A binder that covers hydrophobic side chains must also accommodate the charged and polar groups around them. That was the problem on this target, an Rpn family recombination-promoting nuclease/putative transposase from Holdemanella biformis (possibly a single domain), whose site mixed nonpolar strands and helices with acidic and basic residues. All structures and binding effects described here were computed, and none were measured.

Target sequence: MKNPRLDLLVEFDDCTTVDLEMQLRQTKDNLPIRFSYYLARLHGSQQLEGKYYGELKETIVLVFFNVNLIDNDRMCNTFTLRNEDGLSFVKETEDRMKICTIEMAKLDVEKSLEEMNEQEKMIYYFLNCHKGVDD

Starting nanobody (VHH): EVQLVESGGGLVQPGGSLRLSCTTSTSSSIFLLMGWYRQAPGKQRELVASISIVGNTKYADSMKGRFTISRDNARNTVFLEMNNLTTEDTAVYYCNALELRIRSGFDPYWGQGTQVTVSS

Structure prediction before any mutation:
């Protein structure tokens, strides 16, 4: 059985668990399948101790990519269980299981810092914190 | 909605040390980047240090070696440890954070600032 190796697991005070994954290198793995497996393992590993399923804590797999995977113009995408018409199976306010992707290659790096708004500047600084990091 | 509150500022002698803290009003938010800026009287606000959610740091060149940024992801709290302070470090220090809102993108937030005064 393959055990997941997580980049960073963060537990917030409200007990939300976030698995942060920095996927900066090319790989032959099917990354959507791998991170779907991580989400299922992390979420399904919670101990309920006879409590109700509504008490499950939120689990998020947040993945940063250097490549474009989603065929749209959005840098940030959120994936939840939906039917073929896109209707959510679980209400958004009750959904405890998500994959979020950030496709860093979609950031427009042609702007100068003077042309960037504050949001763009902070994203740029975040990416600069990760320059040269290979894992 | 999200509020950032700085603490730990004050008056200190040259050569002294201070530790700034910044708490957030929410523990459920994802802050990709947290950091510290400062603004001295008559000057523009400048970056002091930043730290990503995975712990990677960046420092302004003039602060390197004297200041240390760290964060507690579980509490959404960021710290700035300042050592060997000089009068040129006198400024209002601002906490800053970049929130990822999963369905709507990235939002920056600023604290109200805490005064640091270095004088003999």
């Amino acid at each position: 059985m393959k055990n997941p190796r997580l980049d960073l697991l963060v537990e917030f005070d409200d007990c939300t668990t976030v698995d942060l994954e920095m996927q900066l290198r090319q790989t032959k793995d099917n990354l959507p399948i791998r991170f779907s497996y991580y989400l299922a393992r992390l979420h399904g590993s919670q101990q309920l101790e006879g409590k109700y399923y509504g008490e499950l804590k939120e689990t998020i797999v947040l993945v940063f990519f250097n490549v474009n995977l989603i065929d749209n113009d959005r840098m940030c995408n959120t994936f939840t269980l939906r039917n073929e018409d896109g209707l959510s199976f679980v209400k958004e306010t009750e959904d405890r299981m998500k994959i979020c992707t950030i496709e860093m290659a979609k950031l427009d790096v042609e702007k100068s810092l003077e042309e960037m708004n504050e949001q763009e500047k902070m994203i740029y600084y975040f990416l600069n914190c990760h320059k040269g990091v290979d894992d | 909605e999200v509020q950032l509150v700085e603490s730990g500022g004050g008056l200190v002698q040259p050569g002294g040390s201070l530790r700034l803290s910044c708490t957030t009003s929410t523990s459920s938010s994802i802050f990709l980047l947290m950091g510290w800026y400062r603004q001295a009287p008559g000057k523009q606000r400048e970056l002091v240090a930043s730290i990503s959610i995975v712990g990677n740091t960046k420092y302004a060149d003039s602060m390197k070696g004297r200041f240390t940024i760290s964060r507690d992801n579980a509490r959404n709290t960021v710290f700035l440890e300042m050592n060997n302070l000089t009068t040129e470090d006198t400024a209002v220090y601002y906490c800053n954070a970049l929130e990822l809102r999963i369905r709507s993108g990235f939002d920056p937030y600023w604290g109200q600032g805490t005064q640091v005064t270095v004088s003999s």

Numbering runs sequentially along each chain, without an antibody scheme. Each mutant was compared with its parent, the best design up to that point.

## Mutant 1: I102Y

In the predictions, I102Y appeared neutral. In CDR3, binder Ile102 had rested against target Ile60, Thr78, Lys98 and Cys100, whereas tyrosine kept only Ile60 and Cys100. The larger ring found no new partners, and the parent was retained.

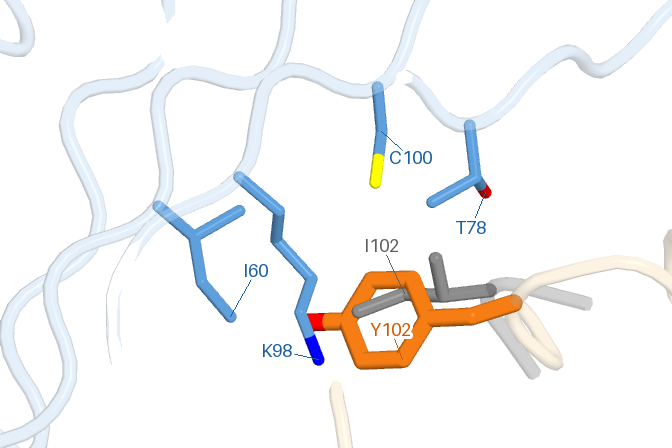
I102Y near target Ile60, Thr78, Lys98 and Cys100, with the old side chain gray, the new one orange and target residues blue. Only one of the repeated predictions is pictured each time, with dashes for its possible hydrogen bonds; the discussion ignores those that don't recur across predictions.

## Mutant 2: L33P

L33P sent predicted binding sharply downward. The CDR1 leucine had lain against target Tyr125 and Phe126, and the mutant could not be placed reliably. Proline shortens the side chain's reach and constrains the backbone, either of which may have unseated the loop. Leucine stayed.

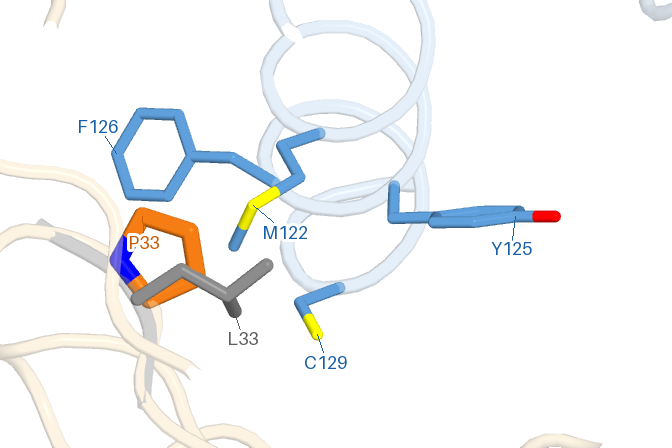
L33P laid onto the parent's pose, near target Met122, Tyr125 and Phe126.

## Mutant 3: S28M, L33R, A97S, R103T

With S28M, L33R, A97S and R103T, the nanobody was predicted to be a far weaker binder and was discarded. No dependable pose emerged. Binder Ser28 and Ala97 had only grazed the target, but L33R put a charge where leucine had met aromatic rings, and R103T removed a salt bridge to target Glu92. Both were plausible causes, though neither was isolated.

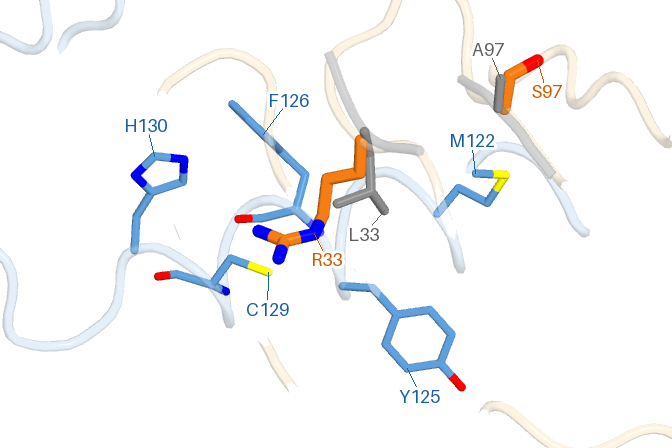
L33R and A97S laid onto the parent's pose, near target Met122, Tyr125 and Phe126.

## Mutant 4: S28P, S29K

Against the parent, S28P with S29K was predicted to bind better. Binder Ser28 had merely brushed target Asp14, whereas proline packed against both Phe12 and Asp14. Binder position 29 remained marginal. Proline may have supplied nonpolar surface and stiffened CDR1, but the gain belonged to the pair, and both were carried forward.

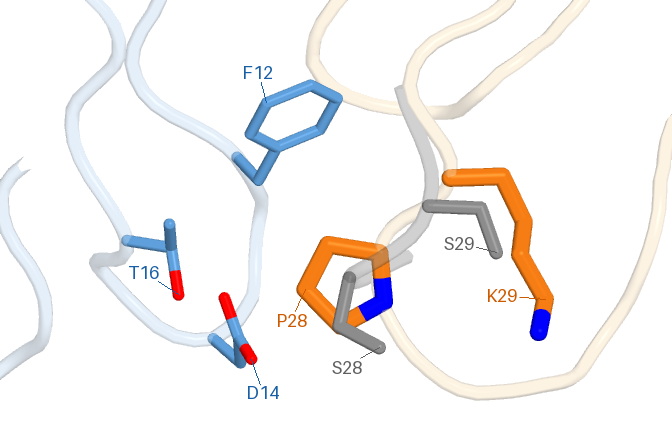
S28P and S29K near target Phe12, Asp14 and Thr16.

## Mutant 5: V54Y

V54Y appeared to leave predicted binding about the same. The CDR2 valine had touched target Leu8 and His130. Tyrosine kept these, reached Leu20, Met22 and Phe126, and hydrogen-bonded to the Leu20 backbone. These richer contacts did not explain the tie, and the parent stood.

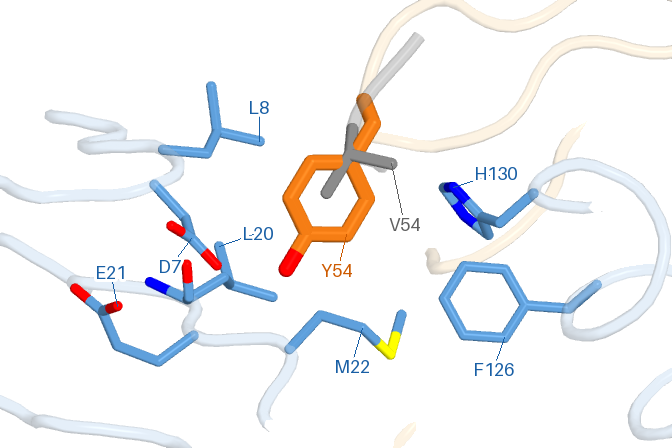
V54Y among target Leu8, Leu20, Met22, Phe126 and His130.

## Mutant 6: S27K, V54Y, N56I, Y59W

Together, S27K, V54Y, N56I and Y59W moved predicted binding upward, and all four entered the parent. Binder Tyr54 again bonded to the backbone of target Leu20. Binder Ile56 gave up asparagine's hydrogen bond to the backbone of target Cys129 but lay against Cys129 and His130. Positions 27 and 59 made no lasting contact before or after.

Nearby, binder Ile53 gained target Leu8 and Val10, and binder Lys58 gained target Tyr125. Since V54Y alone had been neutral, the benefit probably required at least one companion, perhaps through closer CDR2 packing.

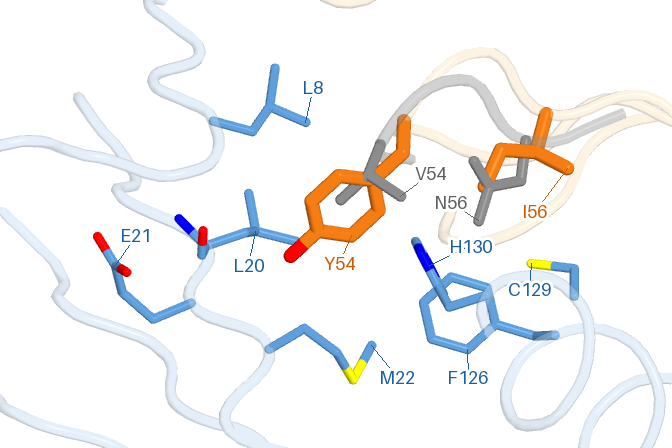
V54Y and N56I near target Leu8, Leu20, Cys129 and His130.

## Mutant 7: K58R

As a variant of the parent, K58R was predicted to be about equally effective. Arginine preserved lysine's packing against target Tyr125 and added a hydrogen bond to it. Meanwhile, binder Phe106 lost its backbone hydrogen bond to target Gln119, possibly offsetting the gain. Lysine was kept.

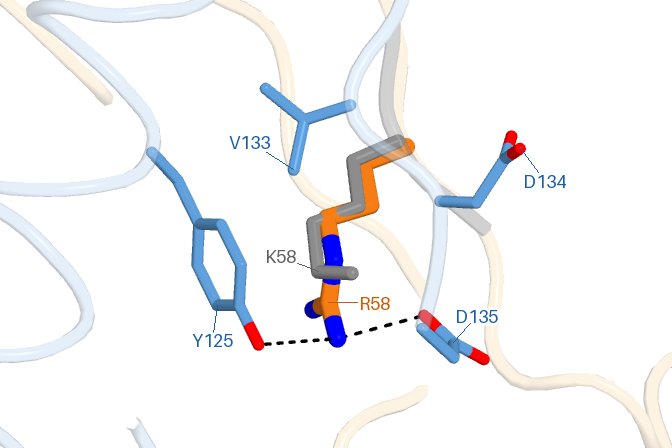
K58R near target Tyr125, Asp134 and Asp135.

## Mutant 8: L32K, I56L, I102V, F106K

Compared with the parent, the combination of L32K, I56L, I102V and F106K fared far worse in the predictions and was dropped. Its binding geometry was uncertain. Binder Leu32 had contacted target Phe64 and Phe126, and binder Phe106 had covered target Met75 and Ile123. Burying lysines there would be costly, making them likelier culprits than the two conservative substitutions, although none was tested separately.

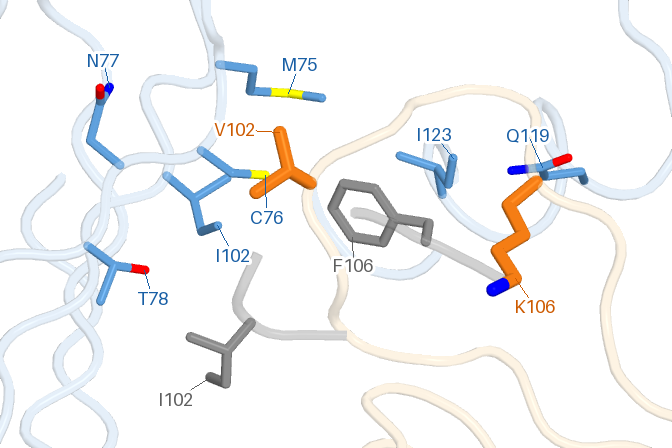
I102V and F106K laid onto the parent's pose, near target Met75, Thr78 and Ile123.

## Mutant 9: P28W, L33I

P28W with L33I appeared to compromise predicted binding severely. Binder Trp28 kept target Phe12, lost Asp14, and reached Ile60 and Thr16, hydrogen-bonding to the latter. Binder Ile33 kept target Met122 and added Phe126, while binder Phe106 lost its backbone bond to target Gln119. The contacts did not account for so large a decline. Neither substitution was adopted.

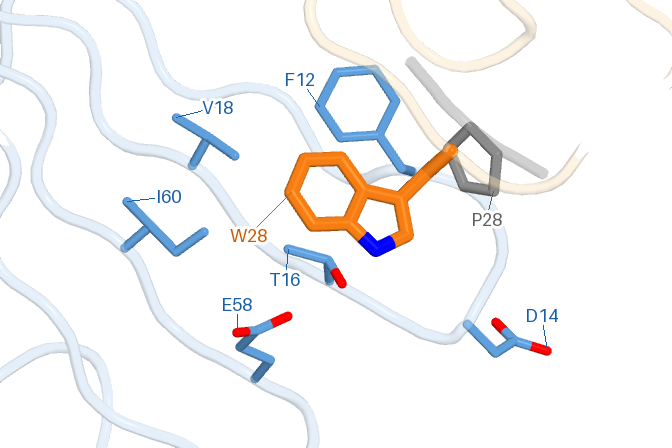
P28W near target Phe12, Asp14, Thr16 and Ile60.

## Mutant 10: S52L, Y54V

With S52L and Y54V, predicted binding fell steeply, and the parent stayed. No convincing complex was found. Binder Ser52 had sat against target Phe126, where leucine may not have fitted. Valine also lacked tyrosine's reach and hydroxyl, but earlier parents had tolerated it, so crowding at position 52 was the stronger suspicion.

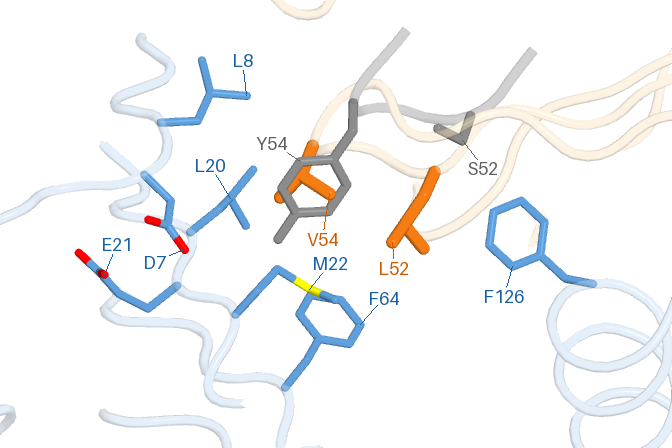
Y54V and S52L near target Leu20, Met22, Phe64 and Phe126.

## Mutant 11: P28S, Y54V, I56N, W59Y

The reversions P28S, Y54V, I56N and W59Y gave a predicted weaker binder and were not kept. Binder Ser28 hydrogen-bonded to target Asp14, and binder Asn56 to the backbone of target Cys129. However, binder Val54 lost target Met22, Phe126 and the bond to Leu20, and neighbouring CDR2 packing thinned. The new hydrogen bonds apparently could not repay those losses.

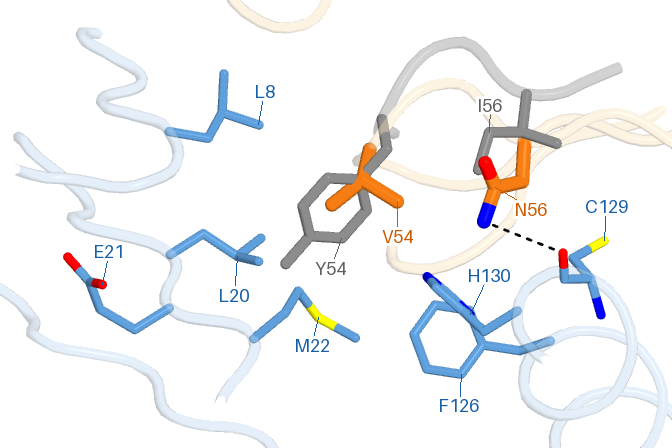
Y54V and I56N near target Leu20, Met22, Cys129 and His130.

## Mutant 12: L100F

Set against the parent, L100F came out better in predicted binding and was carried forward. The CDR3 leucine had touched target Leu62 and Ile102, and phenylalanine added target Cys76 and Cys100. The ring probably filled this nonpolar strand surface more completely, outweighing the loss of binder Phe106's backbone bond to target Gln119. Here one substitution could take the credit.

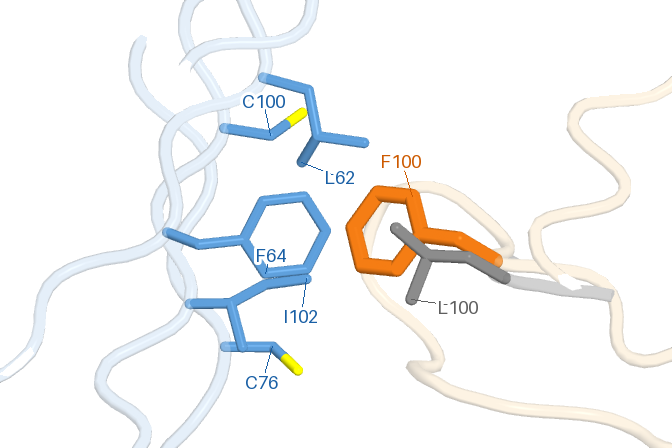
L100F among target Leu62, Cys76, Cys100 and Ile102.

## Mutant 13: I56Y, A97Y

In the calculations, I56Y with A97Y appeared to weaken binding greatly. Binder Tyr56 still met target Cys129 and His130, and binder position 97 still only skimmed target Met122. Yet the pose shifted, and binder Ile53 and Tyr54 both lost target Phe126. Added bulk at either site may have displaced the nanobody, and both substitutions were dropped.

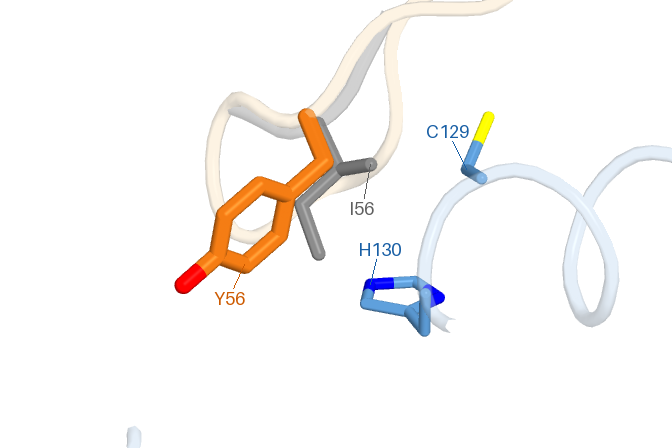
I56Y near target Cys129 and His130, with the parent laid onto the mutant's pose.

## Mutant 14: T57I

T57I moved predicted binding in neither direction. Threonine had scarcely reached target Tyr125, and isoleucine found no steady partner. Extra hydrophobic surface presumably offered little with nothing to cover, and threonine remained.

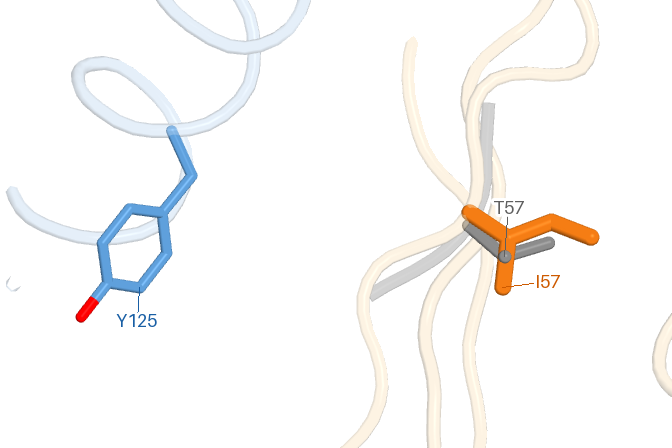
T57I near target Tyr125.

## Mutant 15: P28R, L33F, S50D, I56T

The mutant carrying P28R, L33F, S50D and I56T was predicted to bind far more weakly than the parent and was rejected. It had no trustworthy pose. The substitutions replaced residues packed against target Phe12, Met122 and Cys129, and introduced a charge near target Tyr125. Disturbed packing was plausible, but the blame could not be divided.

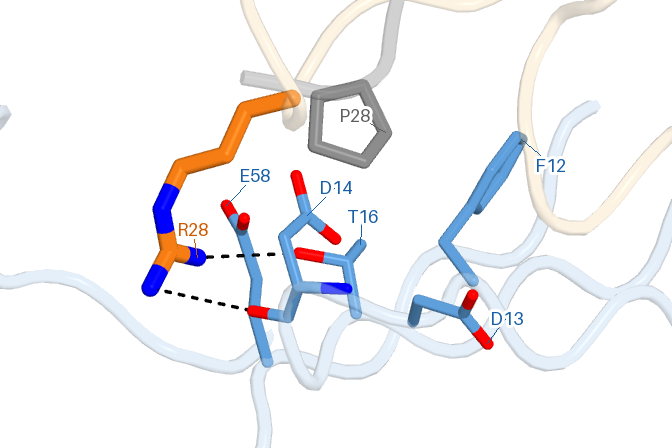
P28R near target Phe12, Asp13, Asp14 and Glu58.

## The resulting design

Mutant 12 was the best overall, carrying S27K, S28P, S29K, V54Y, N56I, Y59W and L100F. It was predicted to bind far better than the start, with moderate confidence in its interface.

Final sequence: EVQLVESGGGLVQPGGSLRLSCTTSTKPKIFLLMGWYRQAPGKQRELVASISIYGITKWADSMKGRFTISRDNARNTVFLEMNNLTTEDTAVYYCNALEFRIRSGFDPYWGQGTQVTVSS

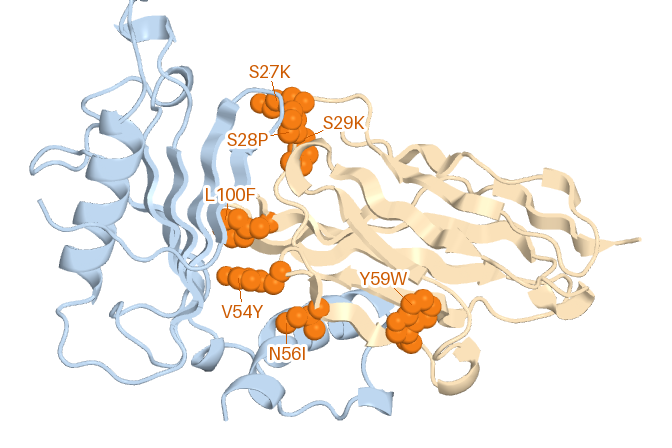
The final complex, with the target pale blue, the binder pale orange and side chains that differ from the start as orange spheres.

The predictions favored nonpolar packing from all three binder loops. In CDR1, this meant proline at 28 against target Phe12 and leucines at 32 and 33 against target Phe64, Met122, Tyr125 and Phe126. In CDR2, it meant a small residue at 52 beside Ile53, Tyr54 and Ile56, a combination spanning the target's strands and helix. In CDR3, phenylalanine was preferred to leucine at 100, with hydrophobic residues at 98, 102 and 106. Salt bridges joined binder Arg75 and Arg103 to target Asp13 and Glu92, respectively.

The predictions disfavored every mutant that replaced binder Leu33. Combined substitutions also cautioned, less directly, against charge at binder positions 32 and 106 and extra bulk at 28, 52, 56 or 97. An added hydrogen bond was not enough by itself, and the clearest predicted gain came from covering more of a nonpolar patch already within reach.